Reading a minibinder interface through its substitutions

The target is a MIP18 family-like domain-containing protein from Chloroflexota, possibly a single domain of it: MNTRDVEQKLRHVIDPELGIDIVSLGLVYGIEVEGEDVHIAMTTTSPQCPMGEALVGMVESVLEYGERDGTTSVEVVFDPPWDVRMADMAALRQLGLVPR

The starting binder is: SYNKEAMLDEILERVIEKGSVEARKNFLLYVKKEKGVSEEKYQELKEAVDRNSDSEDLKEFIKRI

Predicted complex (target, then binder):
């Protein structure tokens, strides 16, 4: 499994606050793959997001689904703080923040 | 815990509204493994996903878990 495969799997994790996948929102700050081991650095839309624990749990689930011999580690970071401008253009359009 | 189950209801609403078939499968797998979720709540969430699906693949997946 490489970083592109990991990213594609993470596109199935929906942020409950905004209803958009965490990759499109720019919530995934880093993906490191070392052999079978995967490390994710990610954030939430705010430090006060009550659903952060569930969001991490869904990241772990999507990466551990099926048979894989490696470990998954997820680090939640708040530096830099997430800003909606980190979202990709499609997500910004869905949020109504840029012209079509 | 009580707060966790209410939070899962909010996540359910987003997953049904905007989630792909795979996102819905992932949510149910997470809920099945998560501590603090009653069997009754798990079955309730499975039924809600099933009721809101037109996907034969998802409906068959739900039967297996």
């Amino acid at each position: 499994m490489n970083t592109r495969d990991v990213e594609q799997k993470l596109r199935h994790v929906i942020d409950p606050e905004l209803g958009i996948d965490i990759v499109s929102l720019g919530l995934v700050y880093g993906i490191e793959v070392e052999g079978e081991d995967v490390h994710i650095a990610m954030t939430t839309t705010s430090p006060q997001c009550p659903m952060g624990e569930a969001l991490v749990g869904m990241v772990e689930s999507v990466l551990e689904y099926g048979e894989r011999d490696g470990t998954t580690s997820v680090e939640v970071v708040f530096d830099p703080p997430w800003d909606v401008r980190m979202a990709d253009m499609a997500a910004l359009r869905q949020l109504g923040l840029v012209p079509r | 815990s009580y707060n966790k189950e209410a939070m899962l209801d909010e996540i359910l609403e987003r997953v049904i509204e905007k989630g792909s078939v795979e996102a819905r499968k992932n949510f149910l797998l997470y809920v099945k493994k998560e501590k603090g979720v009653s069997e009754e709540k798990y079955q309730e969430l499975k039924e809600a996903v099933d009721r809101n699906s037109d996907s034969e693949d998802l409906k068959e997946f739900i039967k297996r878990i």

The site on the target combines helical residues, including His12, Ala54, Gly57, Met58, Ser61, Val62 and Glu64, with loop residues such as Ile14, Pro16, Gly19, Met51 and Tyr65. Much of it is nonpolar, and the binder meets it mainly with helices 1 and 2. All structures and outcomes here are computed, and none is measured. Each candidate carries substitutions in the binder and is compared with the template, the best design so far.

Q: With E10M and R14Y, is the binder predicted to hold the target differently?

A: Yes, it loses hold. In helix 1, Glu10 rests on target Met51, while Arg14 lies against target Pro16 and hydrogen-bonds to its backbone. The candidate has no reliable placement, so neither substitution can be singled out.

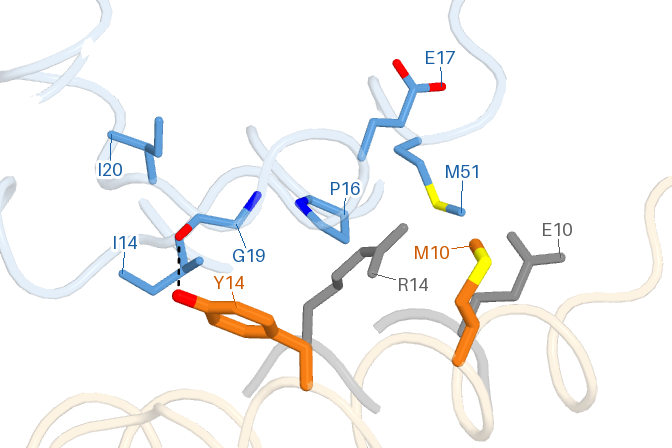
R14Y and E10M near target Pro16 and Met51, with old side chains gray, new ones orange and target residues blue. The close-ups each come from a single predicted structure, whose polar contacts are dashed; the discussion ignores those that don't recur across predictions.

Q: Which is expected to bind more tightly, the template or a candidate with R14K and K18A?

A: The candidate, which becomes the template. Lys14 stays against target Pro16 without the backbone hydrogen bond, so that bond appears dispensable. Ala18 only grazes target Gly19, where Lys18 had rested. These reduced contacts do not explain the gain.

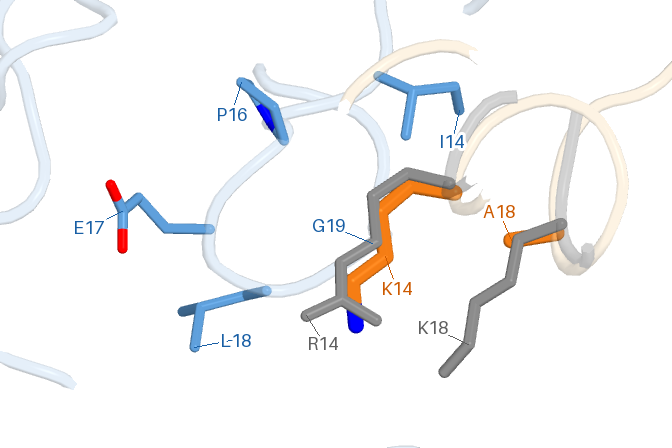
R14K and K18A beside target Pro16 and Gly19.

Q: Is predicted binding better after A23R and L29K?

A: No, it is far worse, with no dependable pose. In helix 2, Ala23 sits against target His12 and Ile14, and Leu29 against target Tyr65. Long, charged side chains may suit these nonpolar contacts badly.

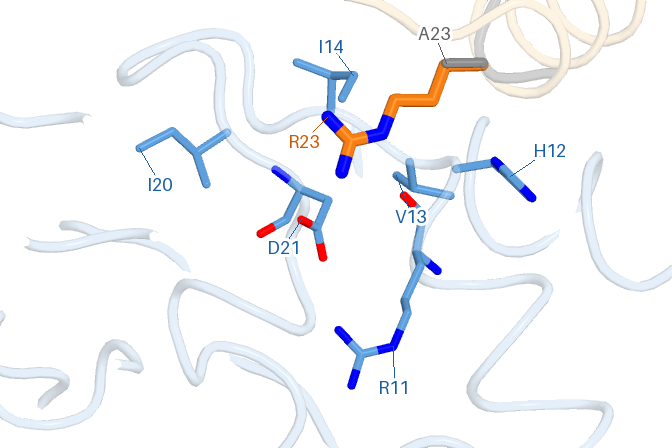
A23R, overlaid on the template's pose, near target His12 and Ile14.

Q: Might A18R, A23L and F61H together be expected to weaken binding?

A: Yes, greatly, and the placement becomes uncertain. Both small alanines grow, while Phe61 in helix 4, which leans on target Tyr65, becomes more polar. Crowding at binder position 23 is one possible cause.

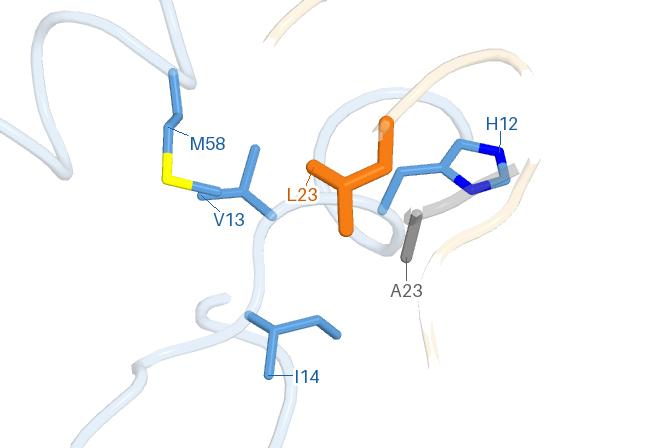
A23L among target His12, Val13, Ile14 and Met58.

Q: If we make K14V, A18Q and K33E, do we lose predicted affinity?

A: Yes, it falls sharply, and no clear pose emerges. Valine may not reach target Pro16 as lysine does. Lys33 lies just within reach of target Ser61 and Glu64, so glutamate there could be repelled. Gln18's share is equally unknown.

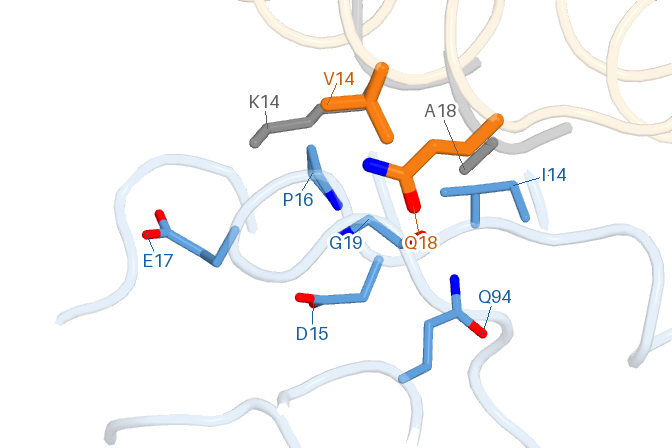
K14V and A18Q, overlaid on the template's pose, near target Pro16 and Gly19.

Q: Should we expect E10D and Y30H to boost binding?

A: No, expect a steep decline, with no trustworthy pose. Tyr30 in helix 2 covers target Ala54, Gly57 and Met58 and makes a backbone hydrogen bond with target Ser61. Histidine offers less nonpolar surface, and the shorter Asp10 may fall short of target Met51.

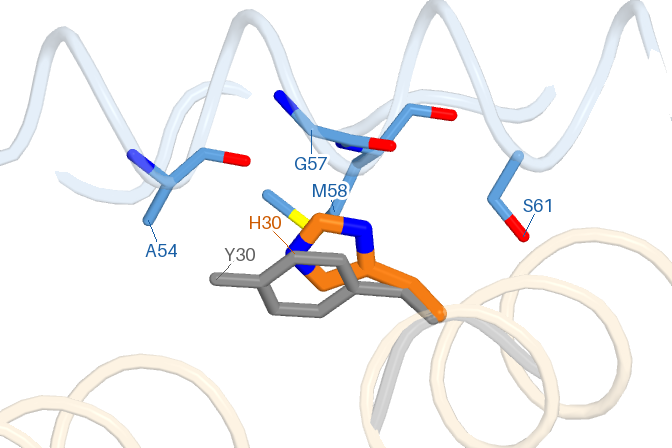
Y30H, overlaid on the template's pose, by target Ala54, Gly57, Met58 and Ser61.

Q: Do M7V and Y30S change the modelled grip?

A: Yes, it weakens greatly, and the binder cannot be placed reliably. Met7 in helix 1 normally lies on target Met51 and Ala54. Shortening it while removing Tyr30's ring probably uncovers much of that nonpolar patch.

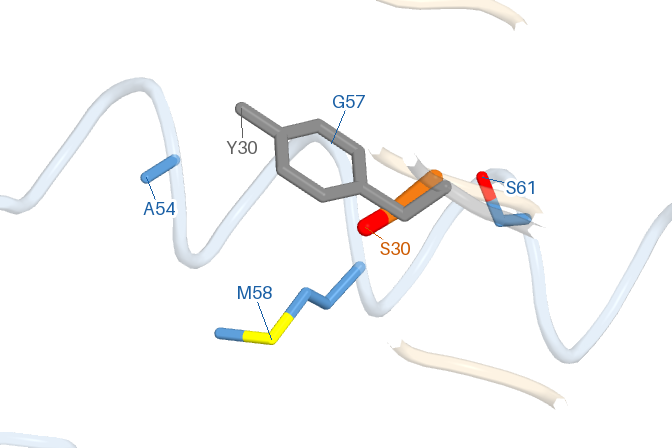
Y30S facing target Ala54, Gly57, Met58 and Ser61.

Q: Which is predicted to bind more tightly, the template or E10Q?

A: Neither; they look equivalent, and the template stays. Gln10 rests on target Met51 just as glutamate does, suggesting that the charge is unnecessary.

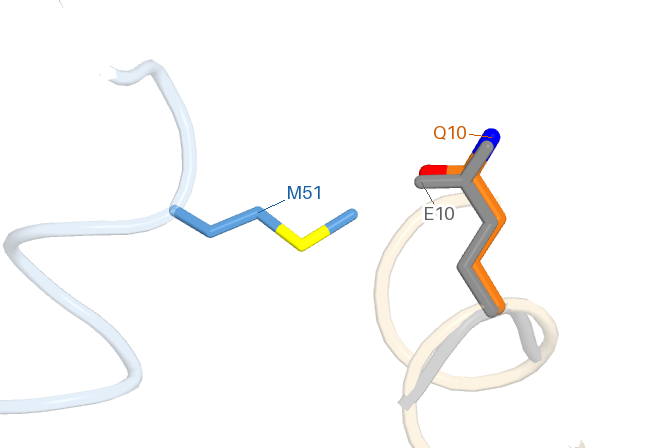
E10Q beside target Met51.

Q: Is computed binding better after E10M and A23R?

A: No, it is much worse, without a credible pose. Arginine may not fit where Ala23 meets target His12 and Ile14. But Met10, replacing the glutamate on target Met51, also appears in an earlier weakened candidate, so either could be responsible.

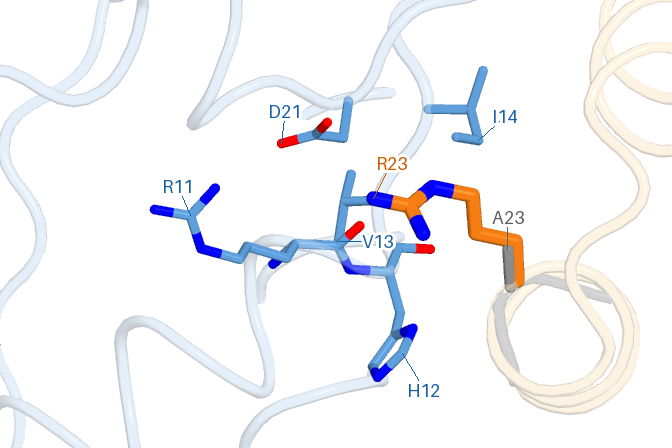
A23R, overlaid on the template's pose, near target Arg11, His12 and Ile14.

Q: Might a candidate with E22D and Y30W be expected to bind more poorly?

A: Yes, poorer binding is expected. Asp22 in helix 2 keeps glutamate's contact with target His12. Trp30 still covers target Ala54, Gly57 and Met58, but the hydrogen bond with target Ser61 is gone. A larger ring may fit less well, though Asp22 could contribute.

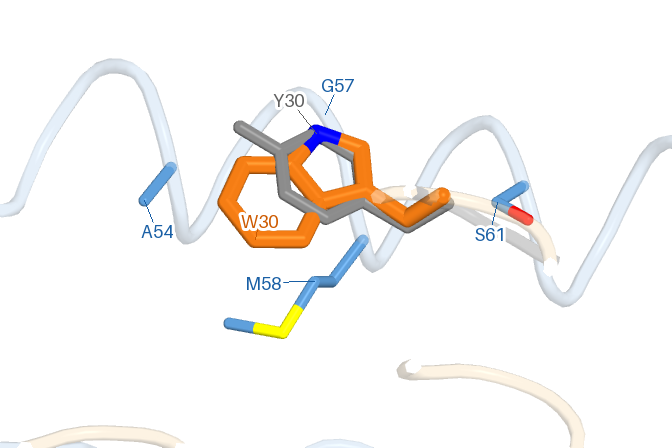
Y30W against target Ala54, Gly57, Met58 and Ser61.

Q: Does N26V cost predicted affinity?

A: No, it brings a large gain and gives us a new template. In the middle of helix 2, Asn26 rests on target Val62; Val26 reaches target His12 and Met58 as well, although Ala23 loses touch with that histidine. A compact hydrocarbon probably suits this hollow better than an amide, which is costly to bury.

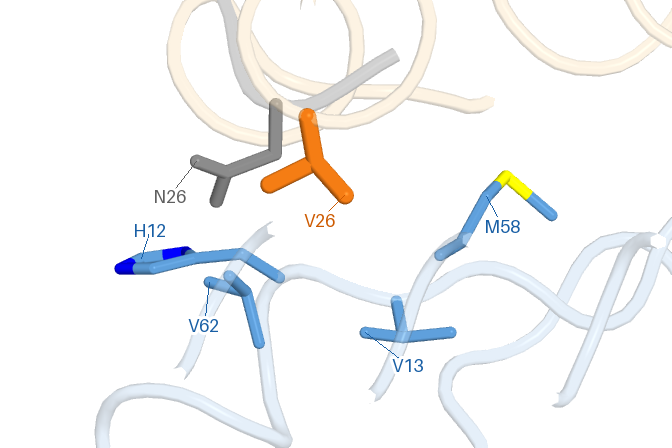
N26V among target His12, Val13, Met58 and Val62.

Q: Should we expect a boost from Y2L and L29V?

A: No, expect little change, so neither is kept. Leu2, in the opening loop, finds target Pro50, where tyrosine had no stable partner. Val29 retains target Tyr65 and adds target Ser61, while Val26 slips from target His12. Extra contacts need not bring extra predicted affinity.

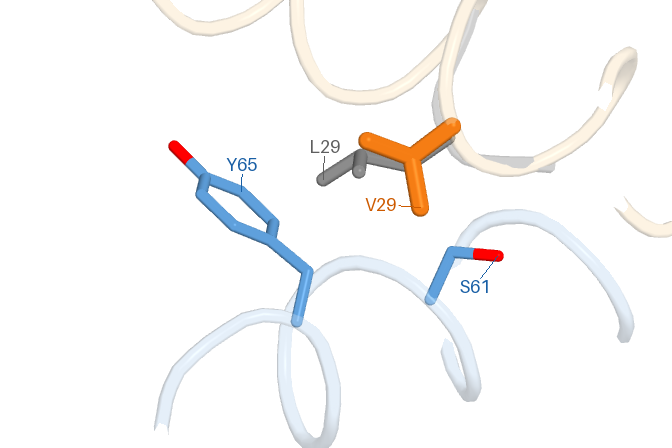
L29V beside target Ser61 and Tyr65.

Q: If we swap in D57E, does the predicted hold differ?

A: Not really, and the template stays. Neither acid at this helix 4 position makes lasting contact with the target.

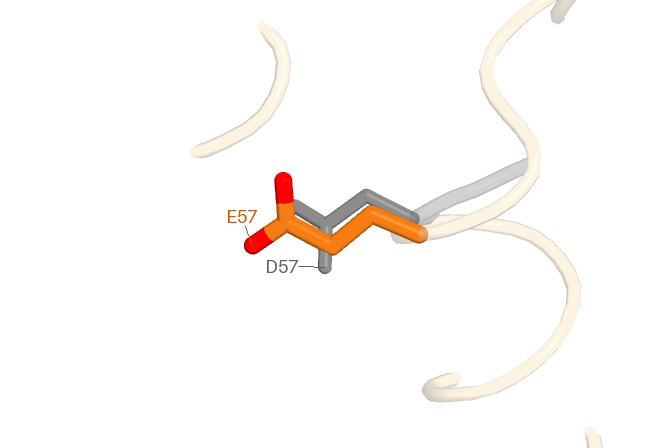
D57E, with no target residue close enough to draw.

Q: Which should bind more tightly, the template or F61W?

A: They look equivalent, so Phe61 remains. Tryptophan preserves the packing against target Tyr65 and adds a hydrogen bond to it. That bond may merely replace one with water.

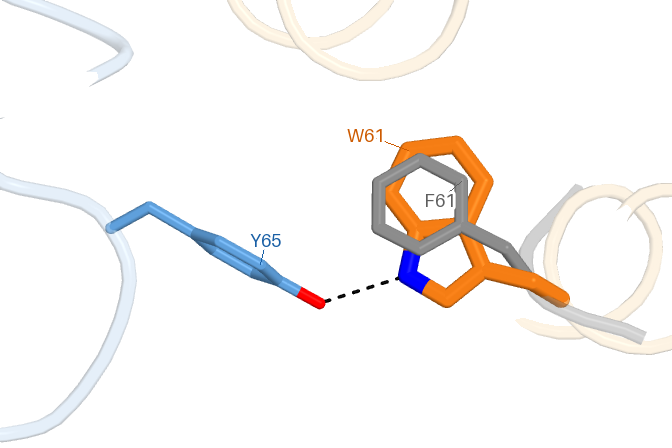
F61W next to target Tyr65.

Q: Is modelled binding better after E10Q, I11L and F27Q?

A: No, it is far worse, and the pose is unresolved. E10Q alone was neutral earlier, which points toward the others. Ile11 in helix 1 presses on target Pro16, and leucine branches differently. Phe27 only brushes target Met58, but a polar replacement might unsettle the binder's own packing.

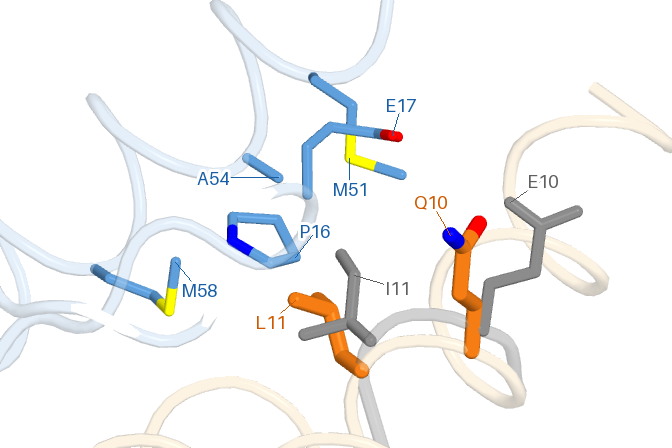
I11L and E10Q near target Pro16, Met51 and Met58.

Q: Might E10Q with A23F be expected to bind more poorly?

A: Yes, much more poorly. Gln10 stays on target Met51, so phenylalanine is the likelier cause. It extends alanine's contact with target Ile14 to target Val13 and Met58. Meanwhile, Met7 picks up target Pro50, and Lys33 loses its salt bridge with target Glu64. The bulky ring may be shifting the binder.

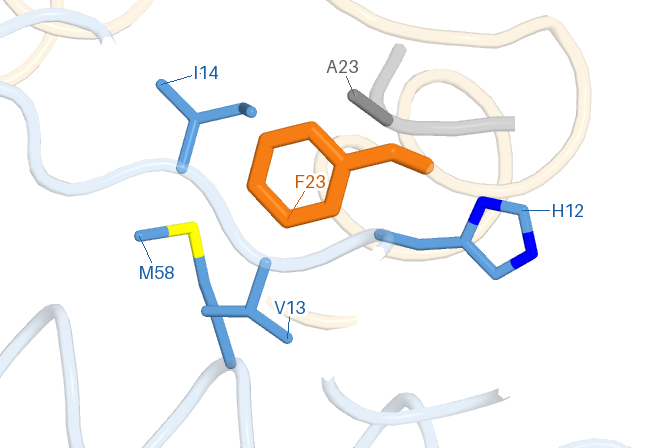
A23F among target His12, Val13, Ile14 and Met58.

Q: If we make V26L, do we lose predicted affinity?

A: Yes, a great deal. Leucine keeps target His12 and Val62 but loses target Met58, and Phe61 parts from target Tyr65. Both side chains are nonpolar, so the hollow seems to select for size and shape.

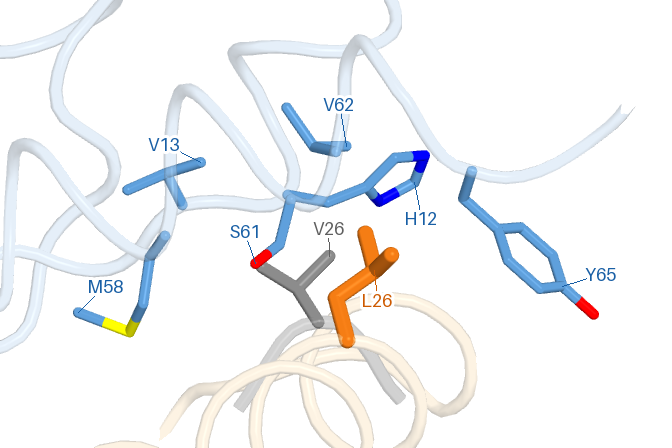
V26L near target His12, Met58, Val62 and Tyr65.

Q: Should we expect S20D, R24M and R64L to boost binding?

A: Yes, a boost is likely, and all three enter the template. In the loop after helix 1, Ser20 only skims target His12, whereas Asp20 hydrogen-bonds to it. Position 24 in helix 2 has no stable target partner either way, and Leu64 in helix 4 gives up arginine's faint touch on target Tyr65. Val15 gains target Ile14, and Ala23 regains target His12 as Val26 leaves it. The new bond is a plausible cause, but it is not tested alone.

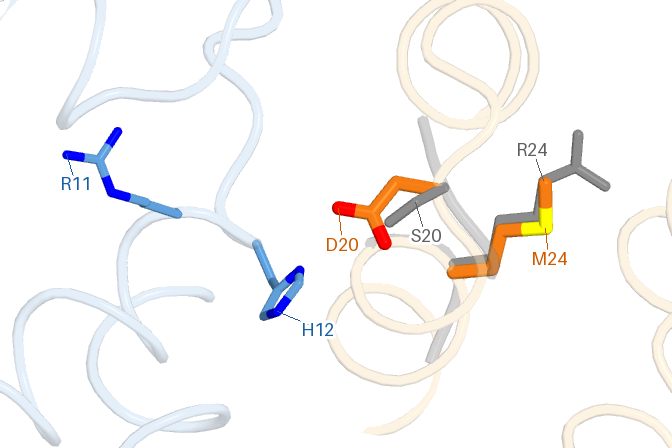
S20D and R24M near target Arg11 and His12.

Q: With E22Q, V26G and L29V, does the predicted hold change?

A: Yes, it weakens. Gln22 keeps target His12 and hydrogen-bonds to target Tyr65, which Lys25 now meets and Phe61 leaves. Val29 keeps that tyrosine and adds target Ser61, with which Tyr30 gains a backbone hydrogen bond. Gly26, however, loses target Met58 and only grazes target Ser61, Val62 and Tyr65. The emptied hollow, and glycine's poor support of helices, may outweigh these additions.

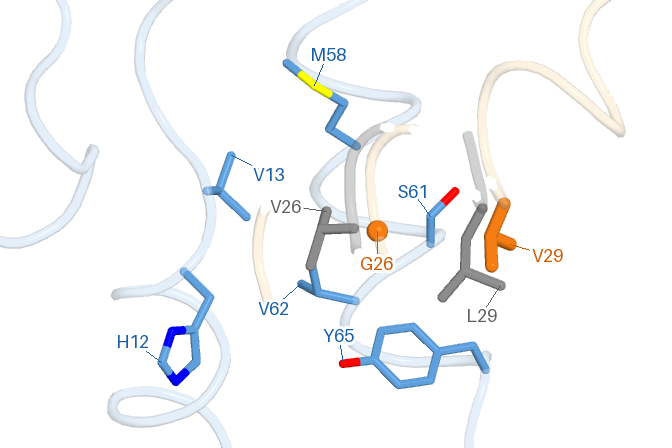
V26G and L29V near target Met58, Ser61, Val62 and Tyr65.

The best design carries R14K, K18A, S20D, R24M, N26V and R64L. It has a confidently modelled interface and is predicted to bind far better than the start: SYNKEAMLDEILEKVIEAGDVEAMKVFLLYVKKEKGVSEEKYQELKEAVDRNSDSEDLKEFIKLI

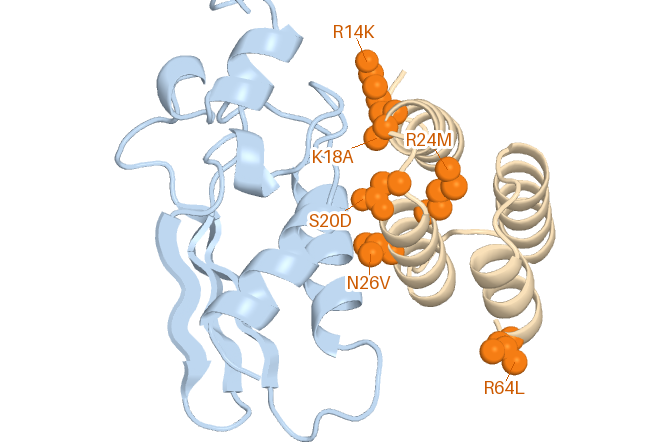
The final complex, with the target pale blue, the binder pale orange and side chains that differ from the start as orange spheres.

The predictions favor closely fitted nonpolar side chains at the center of this site. The clearest preference is valine at binder position 26, against target Met58 and Val62, over asparagine or leucine. They also favor keeping Ala23 small beside target His12 and Ile14, and keeping Tyr30 over target Ala54, Gly57 and Met58, though that evidence comes from combined substitutions. Met7, Ile11 and Lys14 cover the target's Met51 and Pro16, with Val15 and Ala18 against its Ile14.

Around the edge, the favored design pairs Asp20 with target His12 and Lys33 with target Glu64. Binder position 10 accepts glutamate or glutamine, while target Tyr65 accepts leucine or valine at binder position 29 and phenylalanine or tryptophan at 61. The predictions argue against bulk at 23, enlarging or emptying 26, replacing the tyrosine at 30, and assuming that more contacts mean tighter binding.